A glycine lies in the middle of this site, leaving an opening on a helix face otherwise lined with leucine, alanine, valine and histidine, with charged residues around the rim. The target is a putative response regulator from Streptomyces, possibly a single domain of it, and the binder is a 71-residue minibinder. All structures here are modelled, so every effect on binding is a prediction, not a measurement.

Target sequence: MEATSTGKSRNPVPDPSVTVSVHGPDPLARAGVVRHLDQQPSVELTHRTGTVAVMLAERLDARAGAELRHLVRGGRQRVVLVAGELREAELLTVMEYGVRAVLWQHRTTPRRLLRAVHRAARAERGEPCGVDRRLTDLFPR

Starting binder: MIETISDKEFKIELRKAFSKKNSKDAIKQILFFLRFLFPDEVFEKIAEKMKTATNYEDVLKAVQEVEEEEN

Predicted complex (target, then binder):
């Protein structure tokens, strides 16, 4: 009967900063994300391997795909992909790579990105990839 | 006036976007960046003016016009 459940969590967690690296071929997209995350006390940006890697790719061309595969390789980082256009086959491929979240560029706000970063950092229990609920935006009629 | 740390860098990257991509792709990337700079209400006004933008100057004009309305 009652399916909602959400107890509010009252754990006052001292929030260690999440180490984040930002990747992708588009300098403006990176600059916007870097600027936002640099302002967040809960995030520490790095040029090296962090806990979370944010990959920005308007299109998943061969170069972006290779970079994405490199980022997920070995399981060292939790990857959040912010994507512009993915065909269904490309989305399935990305999920098989093991990215922790896929966000759609046109729906990604600073708040949503920060939330996805923290969720990815916590996703340790074999939690499946989080994909934005608007999958129908990928399959126009 | 844009009060960003990198106003000079913004203009440089804006020009690069238009030089490397067709206008539609450049505009999409610029909109993603601008969403991270402005409150939602301000961003939506800029985005509306950018619907007809095709070049660097159109984008700067759209941002400038919305900033003037804010004052």
């Amino acid at each position: 009967m009652e399916a909602t459940s959400t107890g509010k969590s009252r754990n006052p967690v001292p929030d260690p900063s999440v180490t984040v690296s930002v990747h992708g071929p588009d300098p403006l997209a990176r600059a916007g994300v870097v600027r936002h995350l640099d302002q967040q006390p809960s995030v520490e940006l790095t040029h090296r391997t962090g806990t979370v890697a944010v990959m920005l790719a308007e299109r998943l061309d061969a170069r972006a795909g290779a970079e994405l595969r490199h980022l997920v390789r070995g399981g060292r980082q939790r990857v959040v992909l912010v994507a512009g256009e993915l065909r269904e086959a490309e989305l399935l491929t990305v999920m098989e790579y093991g990215v922790r979240a896929v966000l759609w560029q046109h729906r990604t706000t600073p708040r949503r990105l920060l939330r996805a970063v923290h969720r990815a950092a916590r996703a340790e229990r074999g939690e499946p990839c989080g994909v934005d609920r608007r999958l129908t935006d990928l399959f126009p009629r | 006036m844009i009060e960003t740390i990198s106003d000079k860098e913004f203009k440089i990257e804006l020009r690069k976007a238009f030089s490397k991509k067709n206008s539609k792709d450049a505009i999409k990337q610029i909109l993603f960046f601008l969403r991270f700079l402005f409150p939602d209400e301000v961003f939506e006004k800029i985005a509306e003016k950018m619907k007809t933008a095709t070049n660097y100057e159109d984008v700067l004009k759209a941002v400038q016009e919305v900033e003037e309305e804010e004052n």

The binder's second helix lays Phe32, Phe33 and Phe36 across the target helix carrying that glycine, Gly32. Each design is compared with the baseline, the best binder so far, and its substitutions are carried forward only if it takes over that role.

With S6N+F33Y, predicted affinity rises, giving a new baseline. Binder position 6 makes no lasting contact either way, and Tyr33 covers the target's Leu28, Ala31 and Gly32 just as phenylalanine did. The contacts do not explain the gain, and neither substitution can take sole credit.

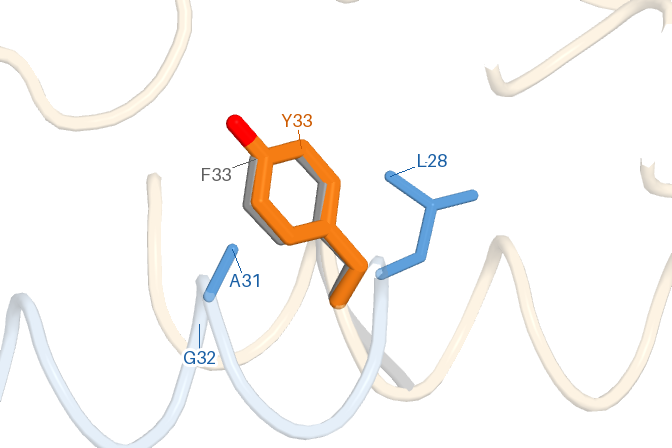
F33Y beside target Leu28, Ala31 and Gly32, with the old side chain gray, the new one orange and target residues blue. In every panel, a dashed line is a polar contact in that particular model; only those that persist from model to model count as bonds in the text.

E13I underperforms in silico. The binder's Glu13, on the first helix, rests against target Pro27 and Leu28. Isoleucine keeps only Leu28, and binder Ile5 loses target Ala31. Although more hydrophobic, the branched side chain may lack glutamate's reach.

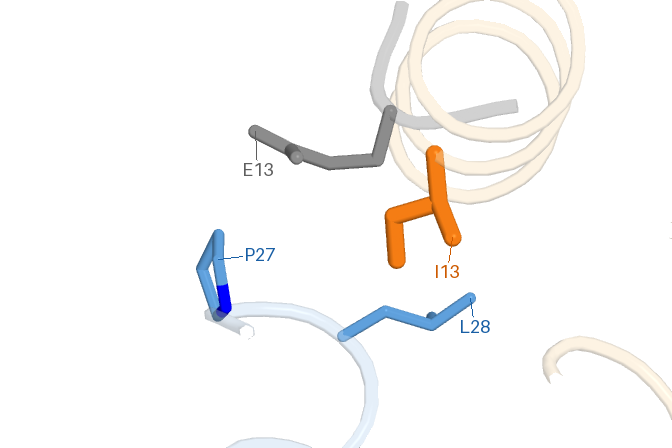
E13I with target Pro27 and Leu28.

R35M makes computed binding go down sharply. The binder's Arg35 leans on target Thr109 and Pro110, whereas the methionine variant cannot be placed reliably. Methionine is also long and flexible, so the missing polar tip may be what matters.

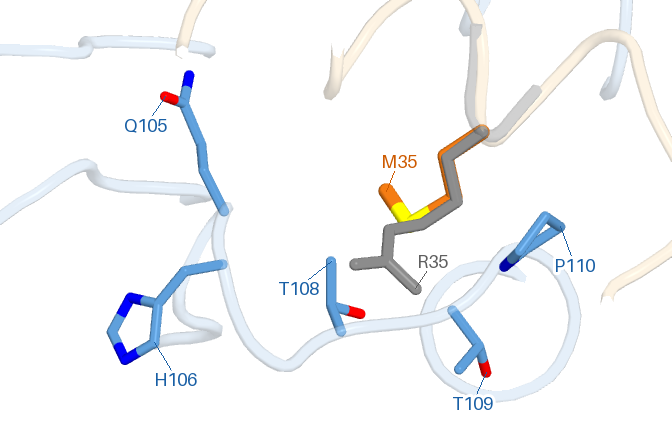
R35M with target His106, Thr109 and Pro110.

The modelled interaction gets much weaker with F32K. Binder Phe32 nestles among target Ala29, Val33, Val82, Gln105 and Thr108, and lysine leaves no dependable binding mode. Burying a charge in this largely nonpolar pocket is probably costly.

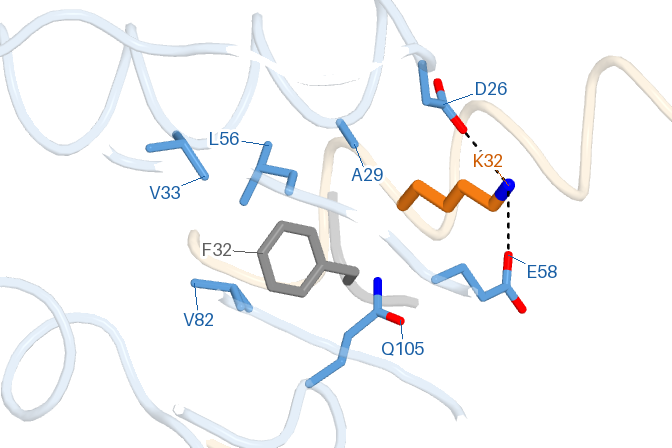
F32K with target Ala29, Val33, Val82 and Gln105.

For I5F+D25T+F36G, predicted affinity falls steeply, and the complex becomes uncertain. In the baseline, Ile5 touches target Ala31, Asp25 sits near the like-charged target Glu58, and Phe36 spans target Gly32, Val33, His36, Pro110 and Leu113. Stripping away that ring is the likeliest cause, though it is not isolated.

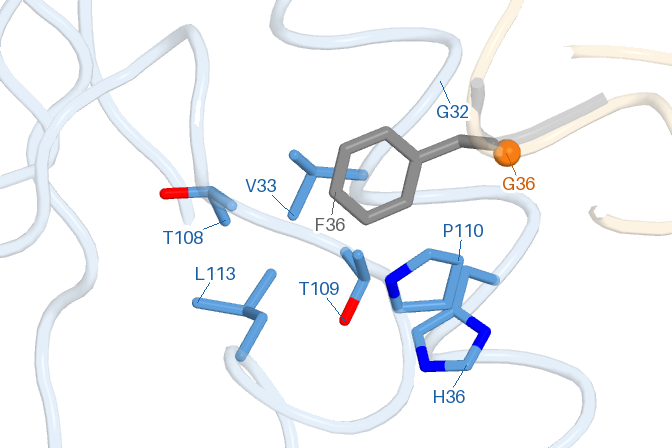
F36G with target Gly32, Val33, His36, Pro110 and Leu113.

F36M outperforms the baseline in silico and replaces it. Methionine keeps target Gly32, Val33, His36 and Pro110, giving up Leu113 but reaching Thr108 and Thr109. Binder Phe32 adds target Leu56, while some peripheral contacts lapse. A flexible hydrophobic chain may fit this hollow better than a rigid ring.

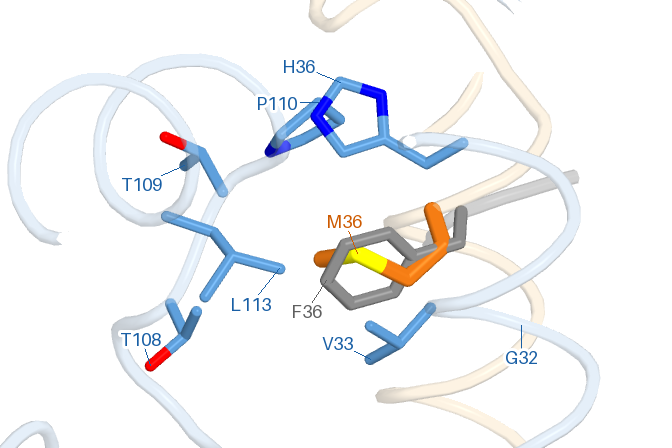
F36M with target Gly32, His36, Thr108, Thr109 and Pro110.

Computed binding drops a long way with R35L+D40Q, and no trustworthy arrangement emerges. The binder's Arg35 now hydrogen-bonds to the backbone of target His106 and touches Thr109, which binder Asp40 only grazes. Leucine's side chain cannot make that bond, echoing the methionine result, but D40Q may contribute.

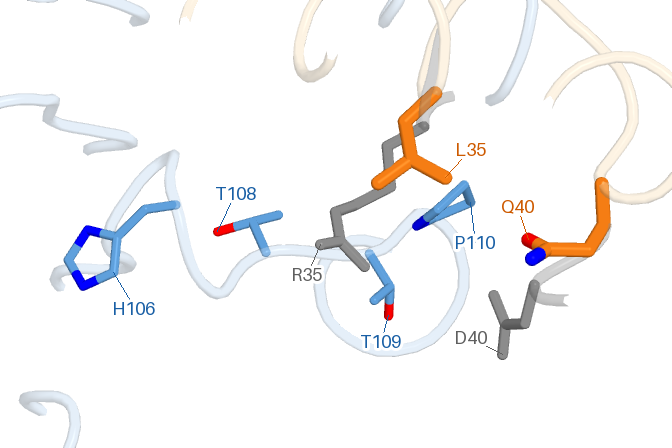
R35L+D40Q with target His106, Thr109 and Pro110.

Q29F+Y33Q+R35K underperforms badly in silico, leaving the binder's position unresolved. It removes Gln29's hydrogen bond to target Gln105, takes the ring off target Leu28, Ala31 and Gly32, and shortens the side chain that reaches target His106. Any of these could be responsible.

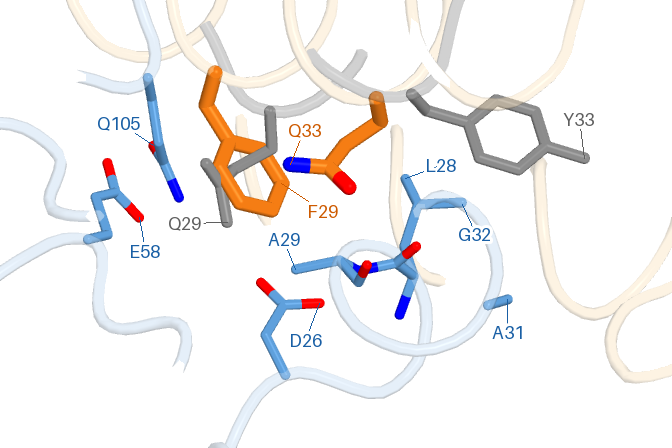
Q29F+Y33Q with target Asp26, Leu28, Gly32 and Gln105.

Q29K leaves predicted affinity about level, so the baseline stands. Lysine stays against target Asp26 but loses glutamine's contact with Glu58 and its bond to Gln105. Binder Lys21 gives up a salt bridge to target Asp26, while binder Glu9 picks up target Pro27. A positive charge near acidic residues brings no automatic reward.

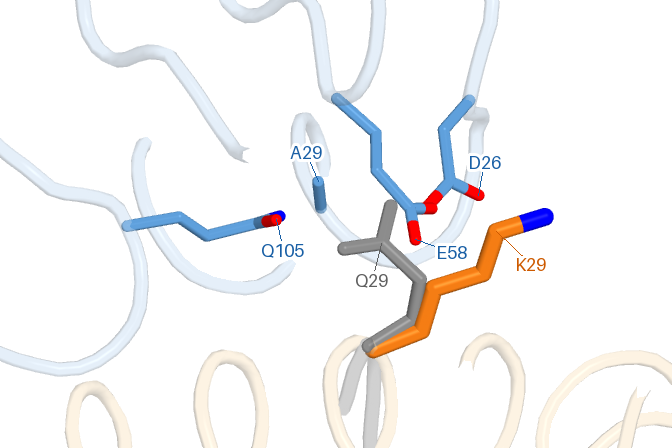
Q29K with target Asp26, Glu58 and Gln105.

With K21P+K28I+I30R, the modelled interaction gets far weaker and its geometry is unclear. Proline cannot form Lys21's salt bridge to target Asp26, and arginine puts a charge where Ile30 meets target Leu28. Binder Lys28 only brushes target Glu58, so the other changes seem likelier causes.

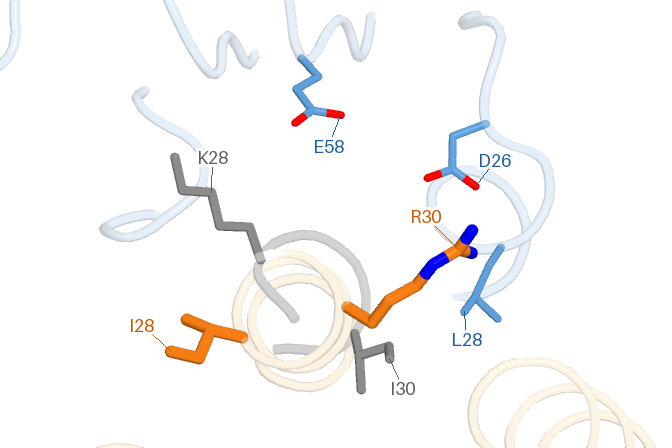
K28I+I30R with target Asp26, Leu28 and Glu58.

Computed binding goes up with M1H, which joins the baseline. Neither residue holds a steady contact from the binder's N-terminus, so the interface offers no direct explanation.

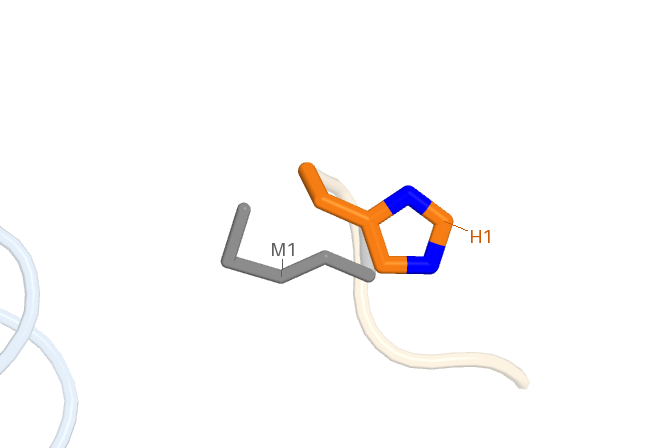
M1H, with no target residue close enough to draw.

Q29K on this baseline makes predicted affinity fall. Binder Gln29 now hydrogen-bonds to both target Glu58 and Gln105. Lysine again retains only Asp26, and binder Lys21 again loses its salt bridge. The additional bond at stake may explain why a previously neutral substitution now carries a cost.

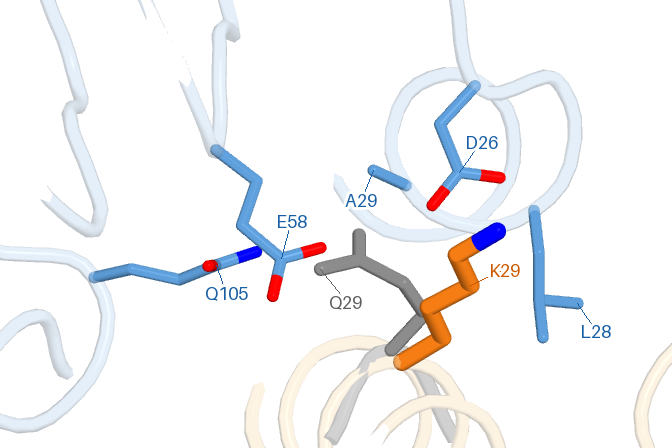
Q29K with target Asp26, Glu58 and Gln105.

The modelled interaction gets stronger with K21R+R35Q+L37T, and all are kept. Binder Arg21 forms salt bridges to both target Asp26 and Glu58, where lysine reached only Asp26. Binder Gln35 adds target Pro110 to Thr109, and Thr37 touches the target's Arg35 as leucine did. Meanwhile, binder Gln29 bonds to target Asp26, and Met36 trades target Val33 for Leu113. Arginine's broad charged group is a plausible source of the gain, though it is not tested alone. Binder position 35 evidently can do without a charge in this setting.

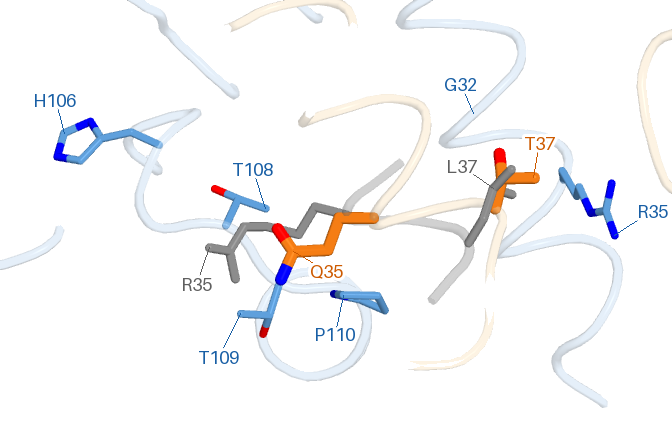
R35Q+L37T with target Arg35, Thr109 and Pro110.

F32Q+M36W+T37W sends computed binding far down, with no credible placement. Glutamine puts a polar group into Phe32's pocket, while tryptophans replace the closely fitted Met36 and the small Thr37 beside target Arg35. Lost hydrophobic contact and crowding could both contribute.

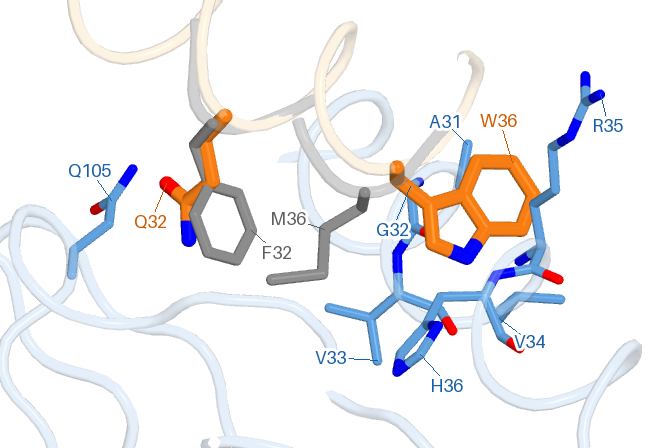
F32Q+M36W with target Gly32, Val33, His36 and Gln105.

Predicted affinity rises with I2P+E3D+I5L, which becomes the baseline. Ile2 had no steady partner, Glu3 only skimmed target Arg35, and Ile5 skimmed target Leu28 and Ala31. Now Pro2 meets target His47, Asp3 forms a salt bridge with target Arg30 and touches Val34, and Leu5 settles on target Ala31. Together they appear to anchor the loose N-terminus, perhaps helped by proline's stiffness.

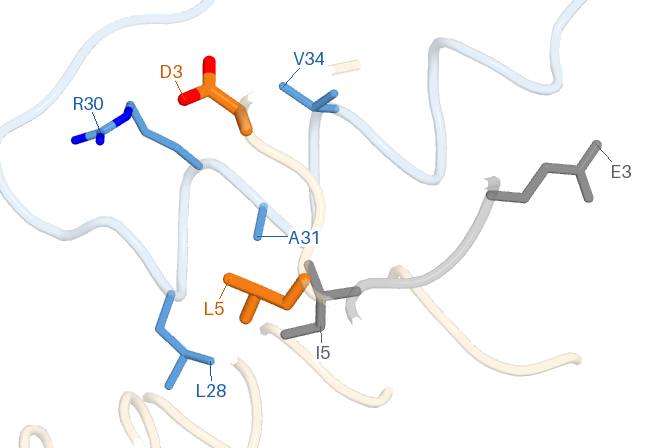
E3D+I5L with target Leu28, Arg30, Ala31 and Val34.

T37E underperforms by a wide margin in silico, and the binder cannot be positioned with confidence. Thr37 touches the target's Arg35, so glutamate might seem a natural partner. The contacts do not explain the loss, although a charge so near the nonpolar core may be hard to accommodate.

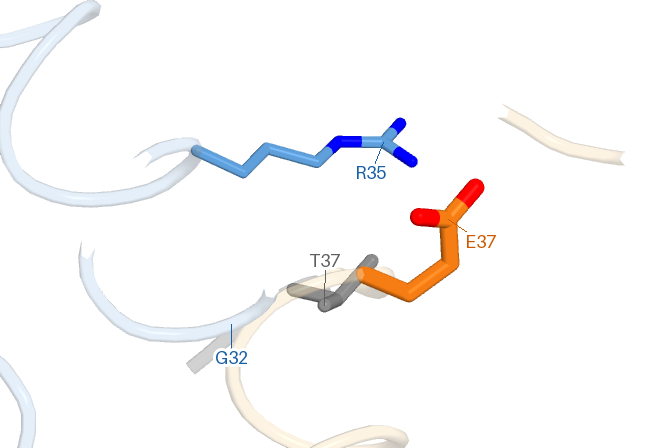
T37E with target Gly32 and Arg35.

Under H1Y+D3E+Y33W, the modelled interaction gets much weaker. Binder His1 by now lies against target Val34 and Leu45 and hydrogen-bonds to Asp38. Tyrosine gives up Asp38, bonding instead to the backbone of target Thr46 and touching His47. Glu3 keeps the salt bridge to target Arg30, Trp33 keeps tyrosine's partners, and binder Met36 loses target Leu113. So much survives that the contacts hardly account for the size of the drop.

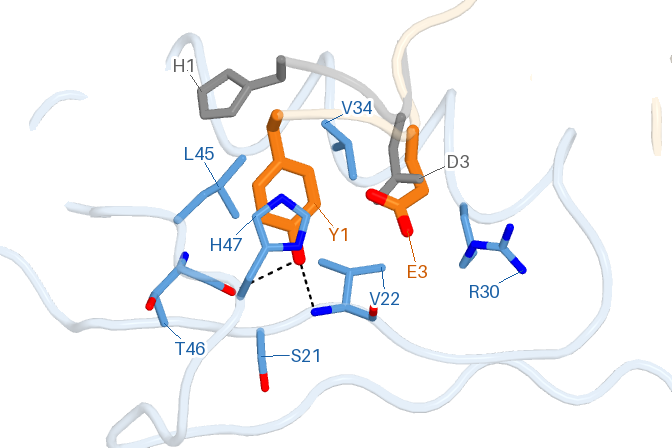
H1Y+D3E with target Arg30, Val34, Leu45, Thr46 and His47.

The best design overall is the one completed by I2P+E3D+I5L. It far outperforms the starting binder in silico, and its modelled interface is confident.

Final binder: HPDTLNDKEFKIELRKAFSKRNSKDAIKQILFYLQMTFPDEVFEKIAEKMKTATNYEDVLKAVQEVEEEEN

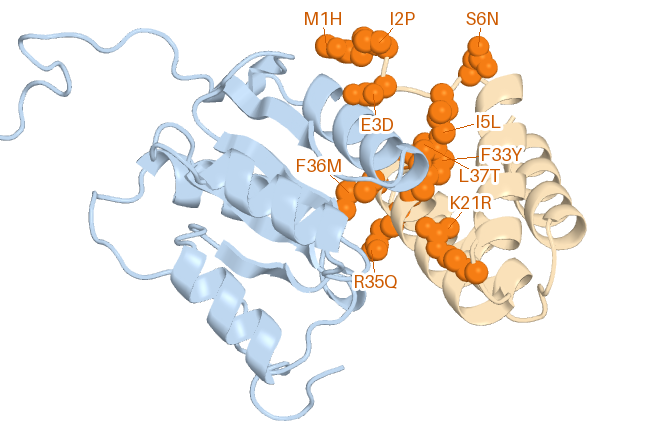
The final complex, with the target pale blue, the binder pale orange and side chains that differ from the start as orange spheres.

The predictions favor a hydrophobic center on the binder's second helix: phenylalanine at 32 in the pocket by target Val33, Leu56 and Val82, tyrosine at 33 over target Leu28, Ala31 and Gly32, and flexible methionine at 36 between target His36 and Pro110. Around it, they favor Arg21 and Gln29 facing target Asp26 and Glu58, a long Glu13 by target Pro27, polar glutamine or arginine at 35, and uncharged threonine or leucine at 37. At the N-terminus, they favor His1, Pro2, Asp3 and Leu5, reaching target Asp38, His47, Arg30 and Ala31 respectively.

The clearest substitutions to avoid, each tested alone, are lysine at 32, methionine at 35 and glutamate at 37, followed by isoleucine at 13. Lysine at 29 is neutral at best. Glycine at 36 and tryptophan at 33, 36 or 37 also look unfavorable in the models, but appear only alongside other substitutions.